The target is plastocyanin from Planococcus koreensis: MSSKKFGLMLSAGILMLGACGEETPEAPEAESGAASELLSNGDKTSFVFKEEGEYSIFCEPHPIMEMTVIVEEGADQSGEVAIDIANYAFSENNITVAPGTTIVWTNKEQLEHNVSIK

The starting binder is a nanobody, numbered sequentially along its chain: QVQLQESGGGLVQAGGSLRLSCAVSGSGFGILFNGWYRQAPGKQREFVASIYKDGKELYRDSVKGRFTISRDNAKNTVYLQMNSLKPEDTAVYYCNALELSGESYEELYDYWGQGTQVTVSS

Predicted structure:
């Protein structure tokens, strides 16, 4: 029974073995109404956040699961940011990132979740 | 304490239909939404459908158009109508409820039924 107040920020050191081709990031751009597929345990999804603003993120099967992404110039976080999904929660409730940041969500539990943008 | 009891499973031929029921007892104002999940042998439990307190429905892509979740608040029962069944739908189906409770509604609990077997023969 308790609020899940701690998230774990996993710094995913992505080893790009064997993917040296001209494969640019294929993350879809974050925009209102976008939603990922359902994620099984260990699956990942990502969105790139190009435009400044505030984005409300939620899990469609479990709408109580929410987090906020703020995109603003000069933010300390940029590049690729990892967020875990577990225990009916995102590992961060709020984050602030620079324009162009890709956020990667990983489902760390058996229950399926997704990432949707209001 | 919330208790969930599934019923309505069974053996059906491909193309057939079944209606699962989930009786919810012991619930109060705290239940946020109900869902159906399924688990086939050797696979992870997967989301099938959910219905939120305000009536919004969500479906796994592979069941959209074939399955319908609904809730009868007077009977405190959640249903899953399964049409056009395929052998791939064979699994134990579990009813789920999420409840927000506690003095300031700060506690989130999940509840699961014991499951009902659905077997779709080809």
């Amino acid at each position: 029974m308790s609020s899940k107040k701690f998230g774990l920020m996993l710094s995913a050191g992505i080893l790009m073995l064997g993917a040296c081709g001209e494969e640019t990031p294929e993350a879809p751009e974050a925009e209102s109404g976008a939603a990922s597929e359902l994620l099984s345990n260990g699956d990942k999804t990502s969105f790139v956040f190009k435009e400044e603003g505030e984005y409300s993120i939620f899990c469609e099967p479990h709408p109580i699961m929410e987090m906020t992404v703020i995109v603003e110039e000069g933010a300390d976080q940029s590049g690729e940011v990892a967020i875990d999904i577990a225990n009916y929660a995102f590992s961060e409730n709020n984050i602030t990132v620079a324009p162009g940041t890709t956020i990667v969500w990983t489902n760390k539990e058996q229950l399926e979740h997704n990432v949707s943008i209001k | 304490q919330v208790q969930l009891q599934e019923s309505g499973g069974g053996l059906v031929q491909a193309g057939g239909s079944l209606r699962l029921s989930c009786a919810v007892s012991g619930s109060g104002f705290g239940i946020l939404f109900n869902g159906w999940y399924r688990q086939a042998p050797g696979k992870q439990r997967e989301f099938v459908a959910s219905i939120y307190k305000d009536g919004k429905e969500l479906y796994r892509d592979s069941v959209k158009g074939r399955f319908t979740i609904s809730r009868d608040n007077a009977k405190n029962t959640v249903y899953l109508q399964m049409n056009s069944l395929k052998p791939e739908d064979t699994a134990v189906y579990y009813c789920n409820a999420l409840e927000l409770s506690g003095e300031s509604y700060e506690e989130l609990y999940d509840y699961w039924g014991q499951g009902t077997q659905v077997t779709v023969s080809s």

Every structure and outcome here comes from computation rather than measurement.

Problem: Would you expect F33N and Y109H to loosen this binder's hold on the target?

Solution: Yes, the predicted hold loosens greatly. In the binder's CDR1, Phe33 rests on target Pro63, while Tyr109 in CDR3 has no lasting contact. The mutant cannot be placed reliably. Small, polar asparagine may cover a proline ring poorly, but either mutation could be responsible. The starting design remains the baseline, the best so far.

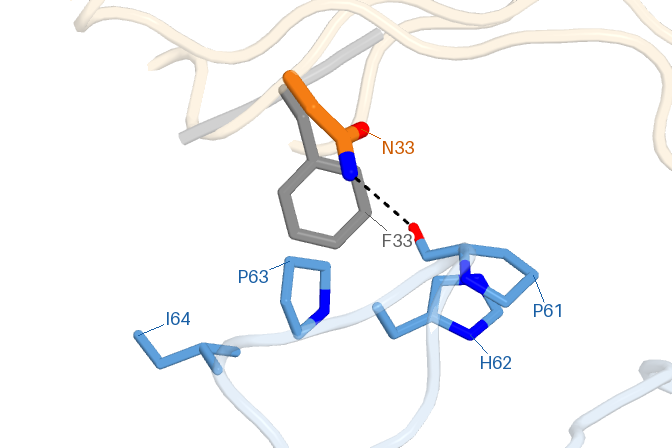
F33N beside target Pro61, His62, Pro63 and Ile64, with the old side chain gray, the new one orange and the target blue. The close-ups each come from a single predicted structure, whose polar contacts are dashed; the discussion ignores those that don't recur across predictions.

Problem: How do L32V and L98M look for binding?

Solution: Poor; predicted binding deteriorates. Shortening Leu32 in CDR1 loses its contact with target Ile64. In CDR3, Leu98 touches target His62 and Tyr88, whereas methionine keeps only Tyr88. Hydrophobicity alone seems insufficient without the shape to match, and both leucines stay.

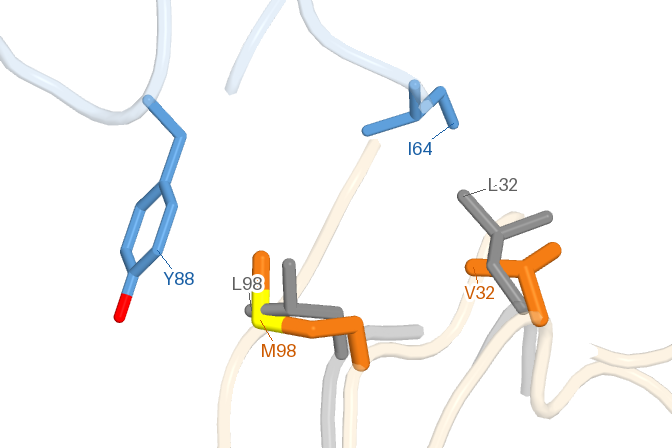
L98M and L32V near target Ile64 and Tyr88, with the old binder laid onto the new pose.

Problem: Is L98N with E106Y an upgrade?

Solution: No, a large predicted downgrade, with no dependable pose. Of these CDR3 residues, only Leu98 makes steady contacts in the baseline. Asparagine plausibly offers too little nonpolar surface to the rings of target His62 and Tyr88, though E106Y may contribute.

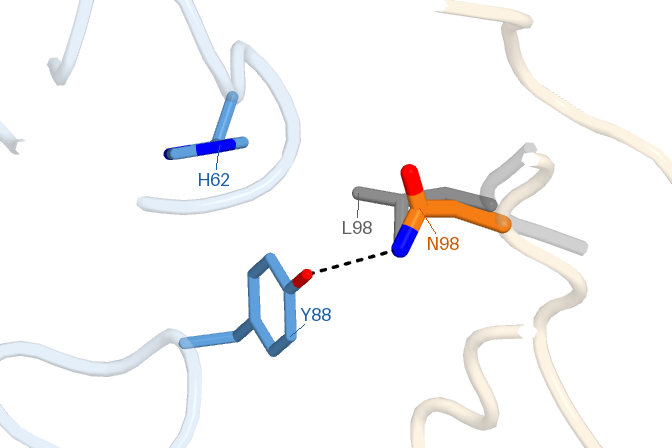
L98N beside target His62 and Tyr88.

Problem: Would you expect Y109D and D110E to loosen the hold?

Solution: Yes, it is predicted to loosen sharply. In CDR3, Asp110 lies against target Tyr88 and hydrogen-bonds to it, while Tyr109 has no regular partner. The mutant puts two acidic residues side by side, which might unsettle the loop, but its pose is too uncertain to show a cause.

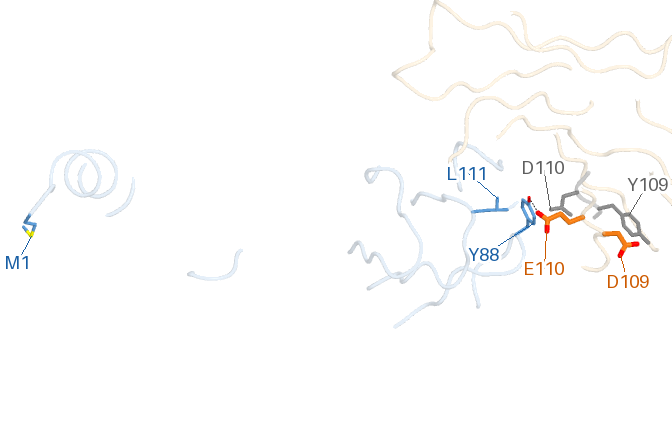
D110E and Y109D with target Met1, Tyr88 and Leu111.

Problem: How does S50M with E107F look for binding?

Solution: Very poor; computed binding falls steeply. Ser50 in CDR2 only grazes target Pro61, and Glu107 in CDR3 makes no consistent contact. No trustworthy pose emerges. Methionine may crowd the proline, although its effect cannot be separated from that of E107F.

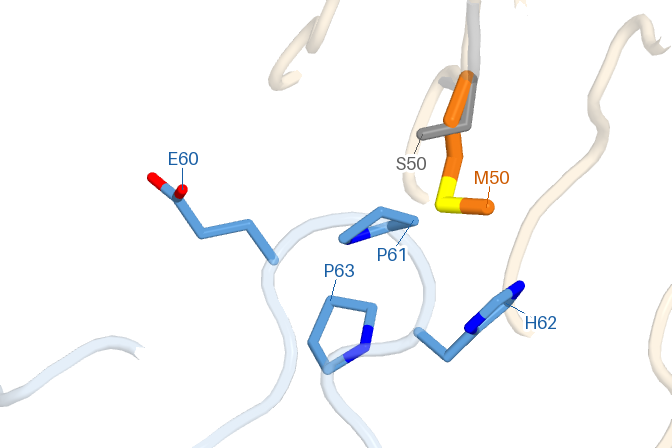
S50M laid onto the earlier pose, near target Glu60, Pro61, His62 and Pro63.

Problem: Is S50G with Y109R an upgrade?

Solution: No, a major downgrade in the prediction. Glycine loses serine's light touch on target Pro61, and Arg109, like the tyrosine, finds no stable partner. The binder shifts: its Leu32 leaves target Ile64, and its Phe33 moves from target Pro63 to Pro61. Residues with little direct contact can apparently still influence how it sits.

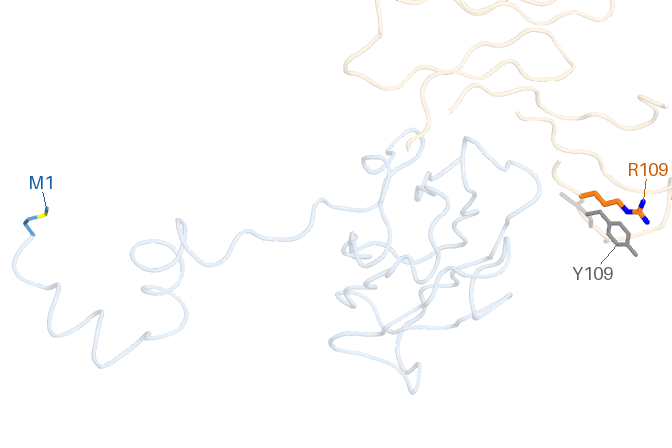
Y109R with target Met1.

Problem: Would you expect L58F and D110E to loosen the binder's grip?

Solution: No, the modelled grip tightens greatly. Phe58 in CDR2 covers target Glu60 and Pro61 as leucine does, and Glu110 preserves the packing and hydrogen bond with target Tyr88. Binder Ser50 gains a hydrogen bond to the Pro61 backbone. In the framework, Gln44 loses its bond to the backbone of target Asn41, and Phe47 leaves target Leu38.

An aromatic face may suit the proline better, but neither mutation is isolated. Glu110 is evidently acceptable here, which casts suspicion on Y109D in the earlier pairing. Both L58F and D110E enter the baseline.

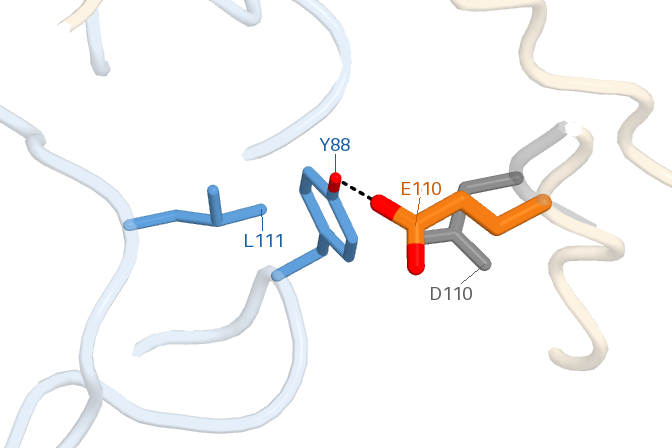
D110E beside target Tyr88 and Leu111.

Problem: How do L32P and L100A look for binding?

Solution: Unremarkable, with predicted binding about the same. Leu32 in CDR1 and Leu100 in CDR3 both touch target Ile64, and neither replacement does. Binder Leu108 also leaves target Tyr88. Binder Tyr105 now meets Ile64, perhaps compensating. Neither mutation is kept.

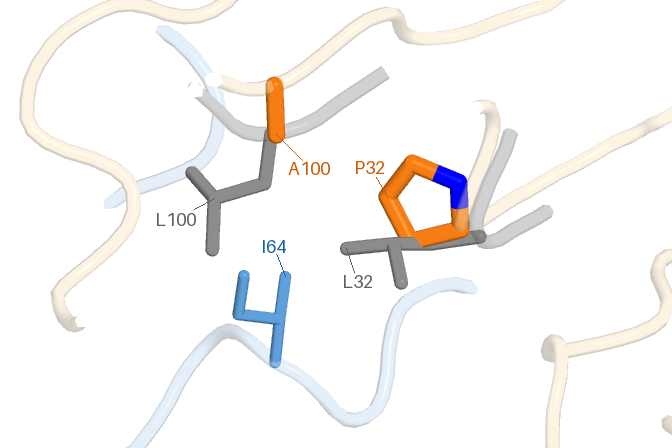
L32P and L100A around target Ile64.

Problem: Is S50G with L100I an upgrade?

Solution: No, a severe computed downgrade, without a reliable pose. Glycine lacks the hydroxyl that Ser50 offers the backbone of target Pro61, and isoleucine moves the branch in a side chain that meets target Ile64. Both mutants containing S50G fare badly, suggesting that the serine matters.

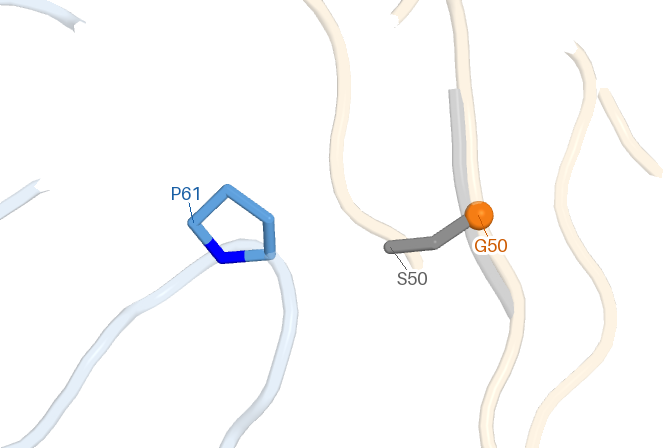
S50G laid onto the earlier pose, beside target Pro61.

Problem: Would you expect F33L and Y52Q to loosen the hold?

Solution: No, they are predicted to tighten it. In this baseline Phe33 touches only target His62, whereas Leu33 reaches Pro63 too. In CDR2, Gln52 retains tyrosine's contact with Pro63. Replacing bulky rings may let the binder settle more snugly around this target loop. The pair is carried forward.

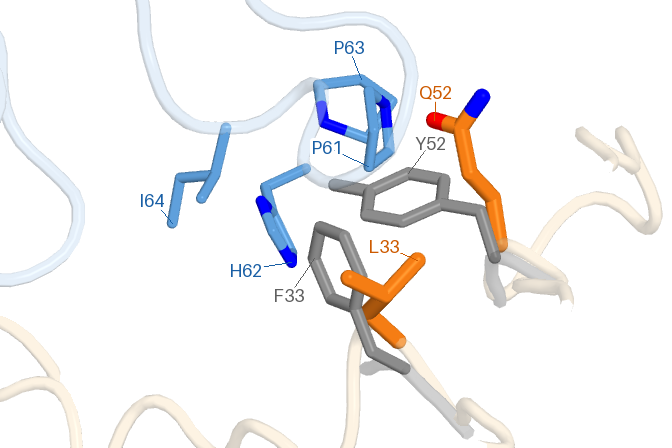
F33L and Y52Q with target Pro61, His62, Pro63 and Ile64.

Problem: How do L32I and L33R look for binding?

Solution: Very poor; predicted binding drops heavily, and the pose is unresolved. The two CDR1 leucines cover target His62, Pro63 and Ile64 in the baseline. Burying arginine's charge on this largely nonpolar patch is probably costly, and isoleucine's different shape may add to the cost.

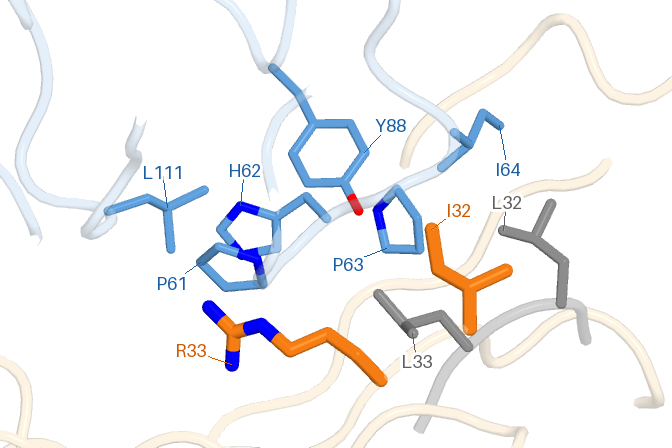
L33R and L32I with target residues including His62, Pro63 and Ile64.

Problem: Is F58K with E110I an upgrade?

Solution: No, it is modelled as a large downgrade. Lys58 forms a salt bridge with target Glu60 but gives up phenylalanine's contact with Pro61. Ile110 still touches target Tyr88 but cannot hydrogen-bond to it, and binder Leu33 loses target Pro63. The new charge pair apparently fails to repay these losses.

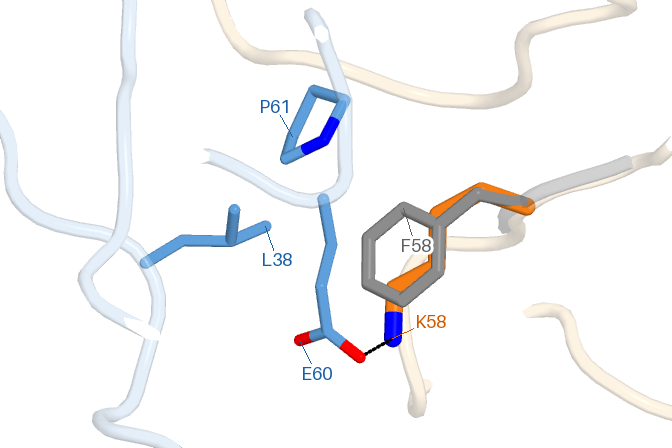
F58K near target Leu38, Glu60 and Pro61.

Problem: Would you expect S50V and F58W to loosen the grip?

Solution: Yes, the predicted grip is far weaker. Val50 touches target Pro61 but loses serine's hydrogen bond. Trp58 keeps phenylalanine's contacts, reaches target Leu38 and hydrogen-bonds to target Glu60. However, the binder shifts and its Leu33 leaves target Pro63. The added bulk may displace it, outweighing the new contacts.

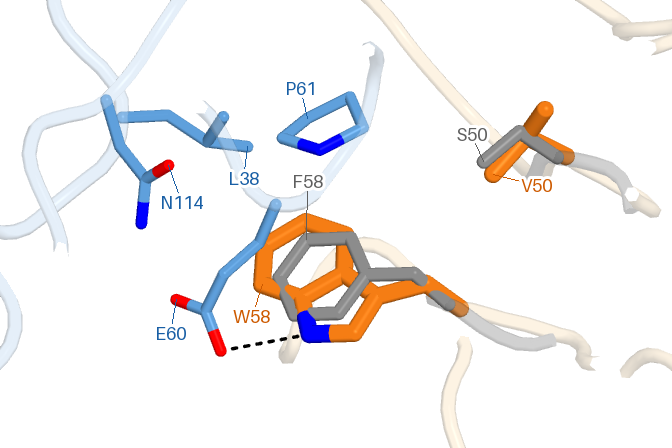
F58W and S50V with target Leu38, Glu60, Pro61 and Asn114.

Problem: How does L33F with S50R look for binding?

Solution: Poor again; computed binding deteriorates greatly, leaving no credible pose. Phenylalanine replaces the leucine lying on target His62 and Pro63, but earlier baselines tolerate it. Arginine is the likelier cause, being probably too large for serine's place against target Pro61.

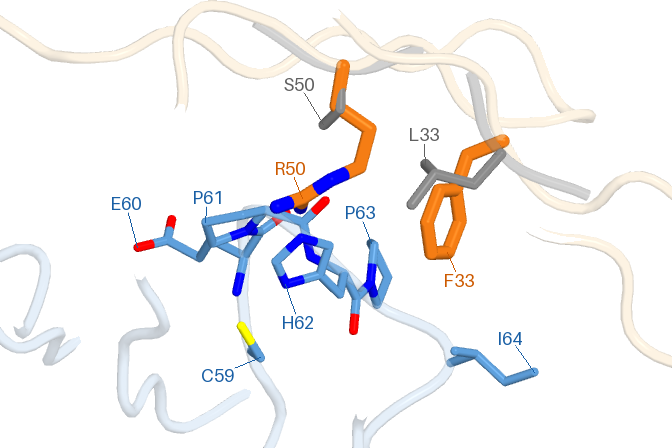
L33F and S50R laid onto the earlier pose, along target Cys59 through Ile64.

Problem: Is L32K with E110I an upgrade?

Solution: No, a predicted downgrade. Lys32 loses leucine's contact with target Ile64, and Ile110 lies against target Tyr88 without glutamate's hydrogen bond. Either mismatch could matter: a charge offered to a nonpolar side chain, or a hydrocarbon offered to a hydroxyl.

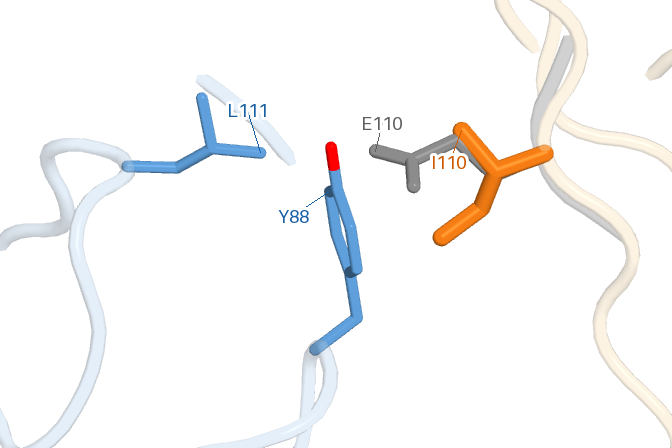
E110I beside target Tyr88 and Leu111.

Problem: Would you expect K53S and L98V to loosen the hold?

Solution: Yes, the computed hold loosens. Position 53 in CDR2 has no steady contact either way, and Val98 meets target Tyr88 as leucine does. Binder Leu108 gains target Ile64 while binder Leu33 loses target Pro63. That loss recurs in several poorer mutants, but the contacts do not clearly explain this result. The baseline stands.

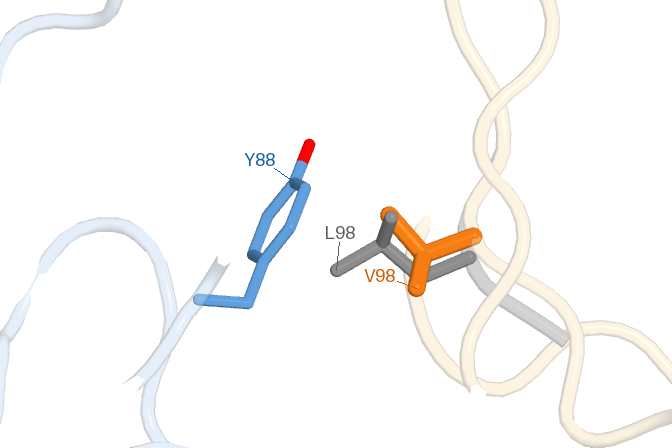
L98V beside target Tyr88.

The best design carries F33L, Y52Q, L58F and D110E, has a confidently modelled interface, and is predicted to bind far better than the start: QVQLQESGGGLVQAGGSLRLSCAVSGSGFGILLNGWYRQAPGKQREFVASIQKDGKEFYRDSVKGRFTISRDNAKNTVYLQMNSLKPEDTAVYYCNALELSGESYEELYEYWGQGTQVTVSS

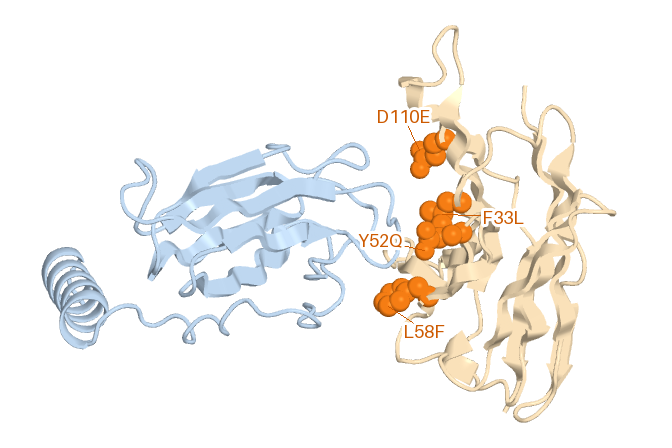
The whole final complex, with the target pale blue, the binder pale orange and side chains that differ from the start as orange spheres.

The predictions favor a close, mostly nonpolar fit around the target loop from Glu60 to Ile64. The binder supplies aromatic Phe58 on Glu60 and Pro61, Leu33 on His62 and Pro63, Gln52 on Pro63, and Leu32 and Leu100 on Ile64, although that last pair appears replaceable. Small Ser50 hydrogen-bonds to the loop's backbone, and every mutant replacing it fares far worse.

At target Tyr88, the predictions favor packing from binder Leu98 and Leu108 and a hydrogen-bonding carboxylate at 110. The unmutated framework also contributes: Tyr37 hydrogen-bonds to target His62, Tyr37 and Trp112 cover target Leu111, Phe47 rests on target Pro61, and Arg60 forms a salt bridge with target Glu112.

The predictions disfavor asparagine or arginine at binder position 33, replacing Ser50 or Leu98, isoleucine at 110, and gaining a bond to target Glu60 at the expense of the surrounding fit. Mutants replacing binder Tyr109 also fare badly, for reasons its contacts do not reveal. Because all mutations come in pairs, each single-position preference remains an inference.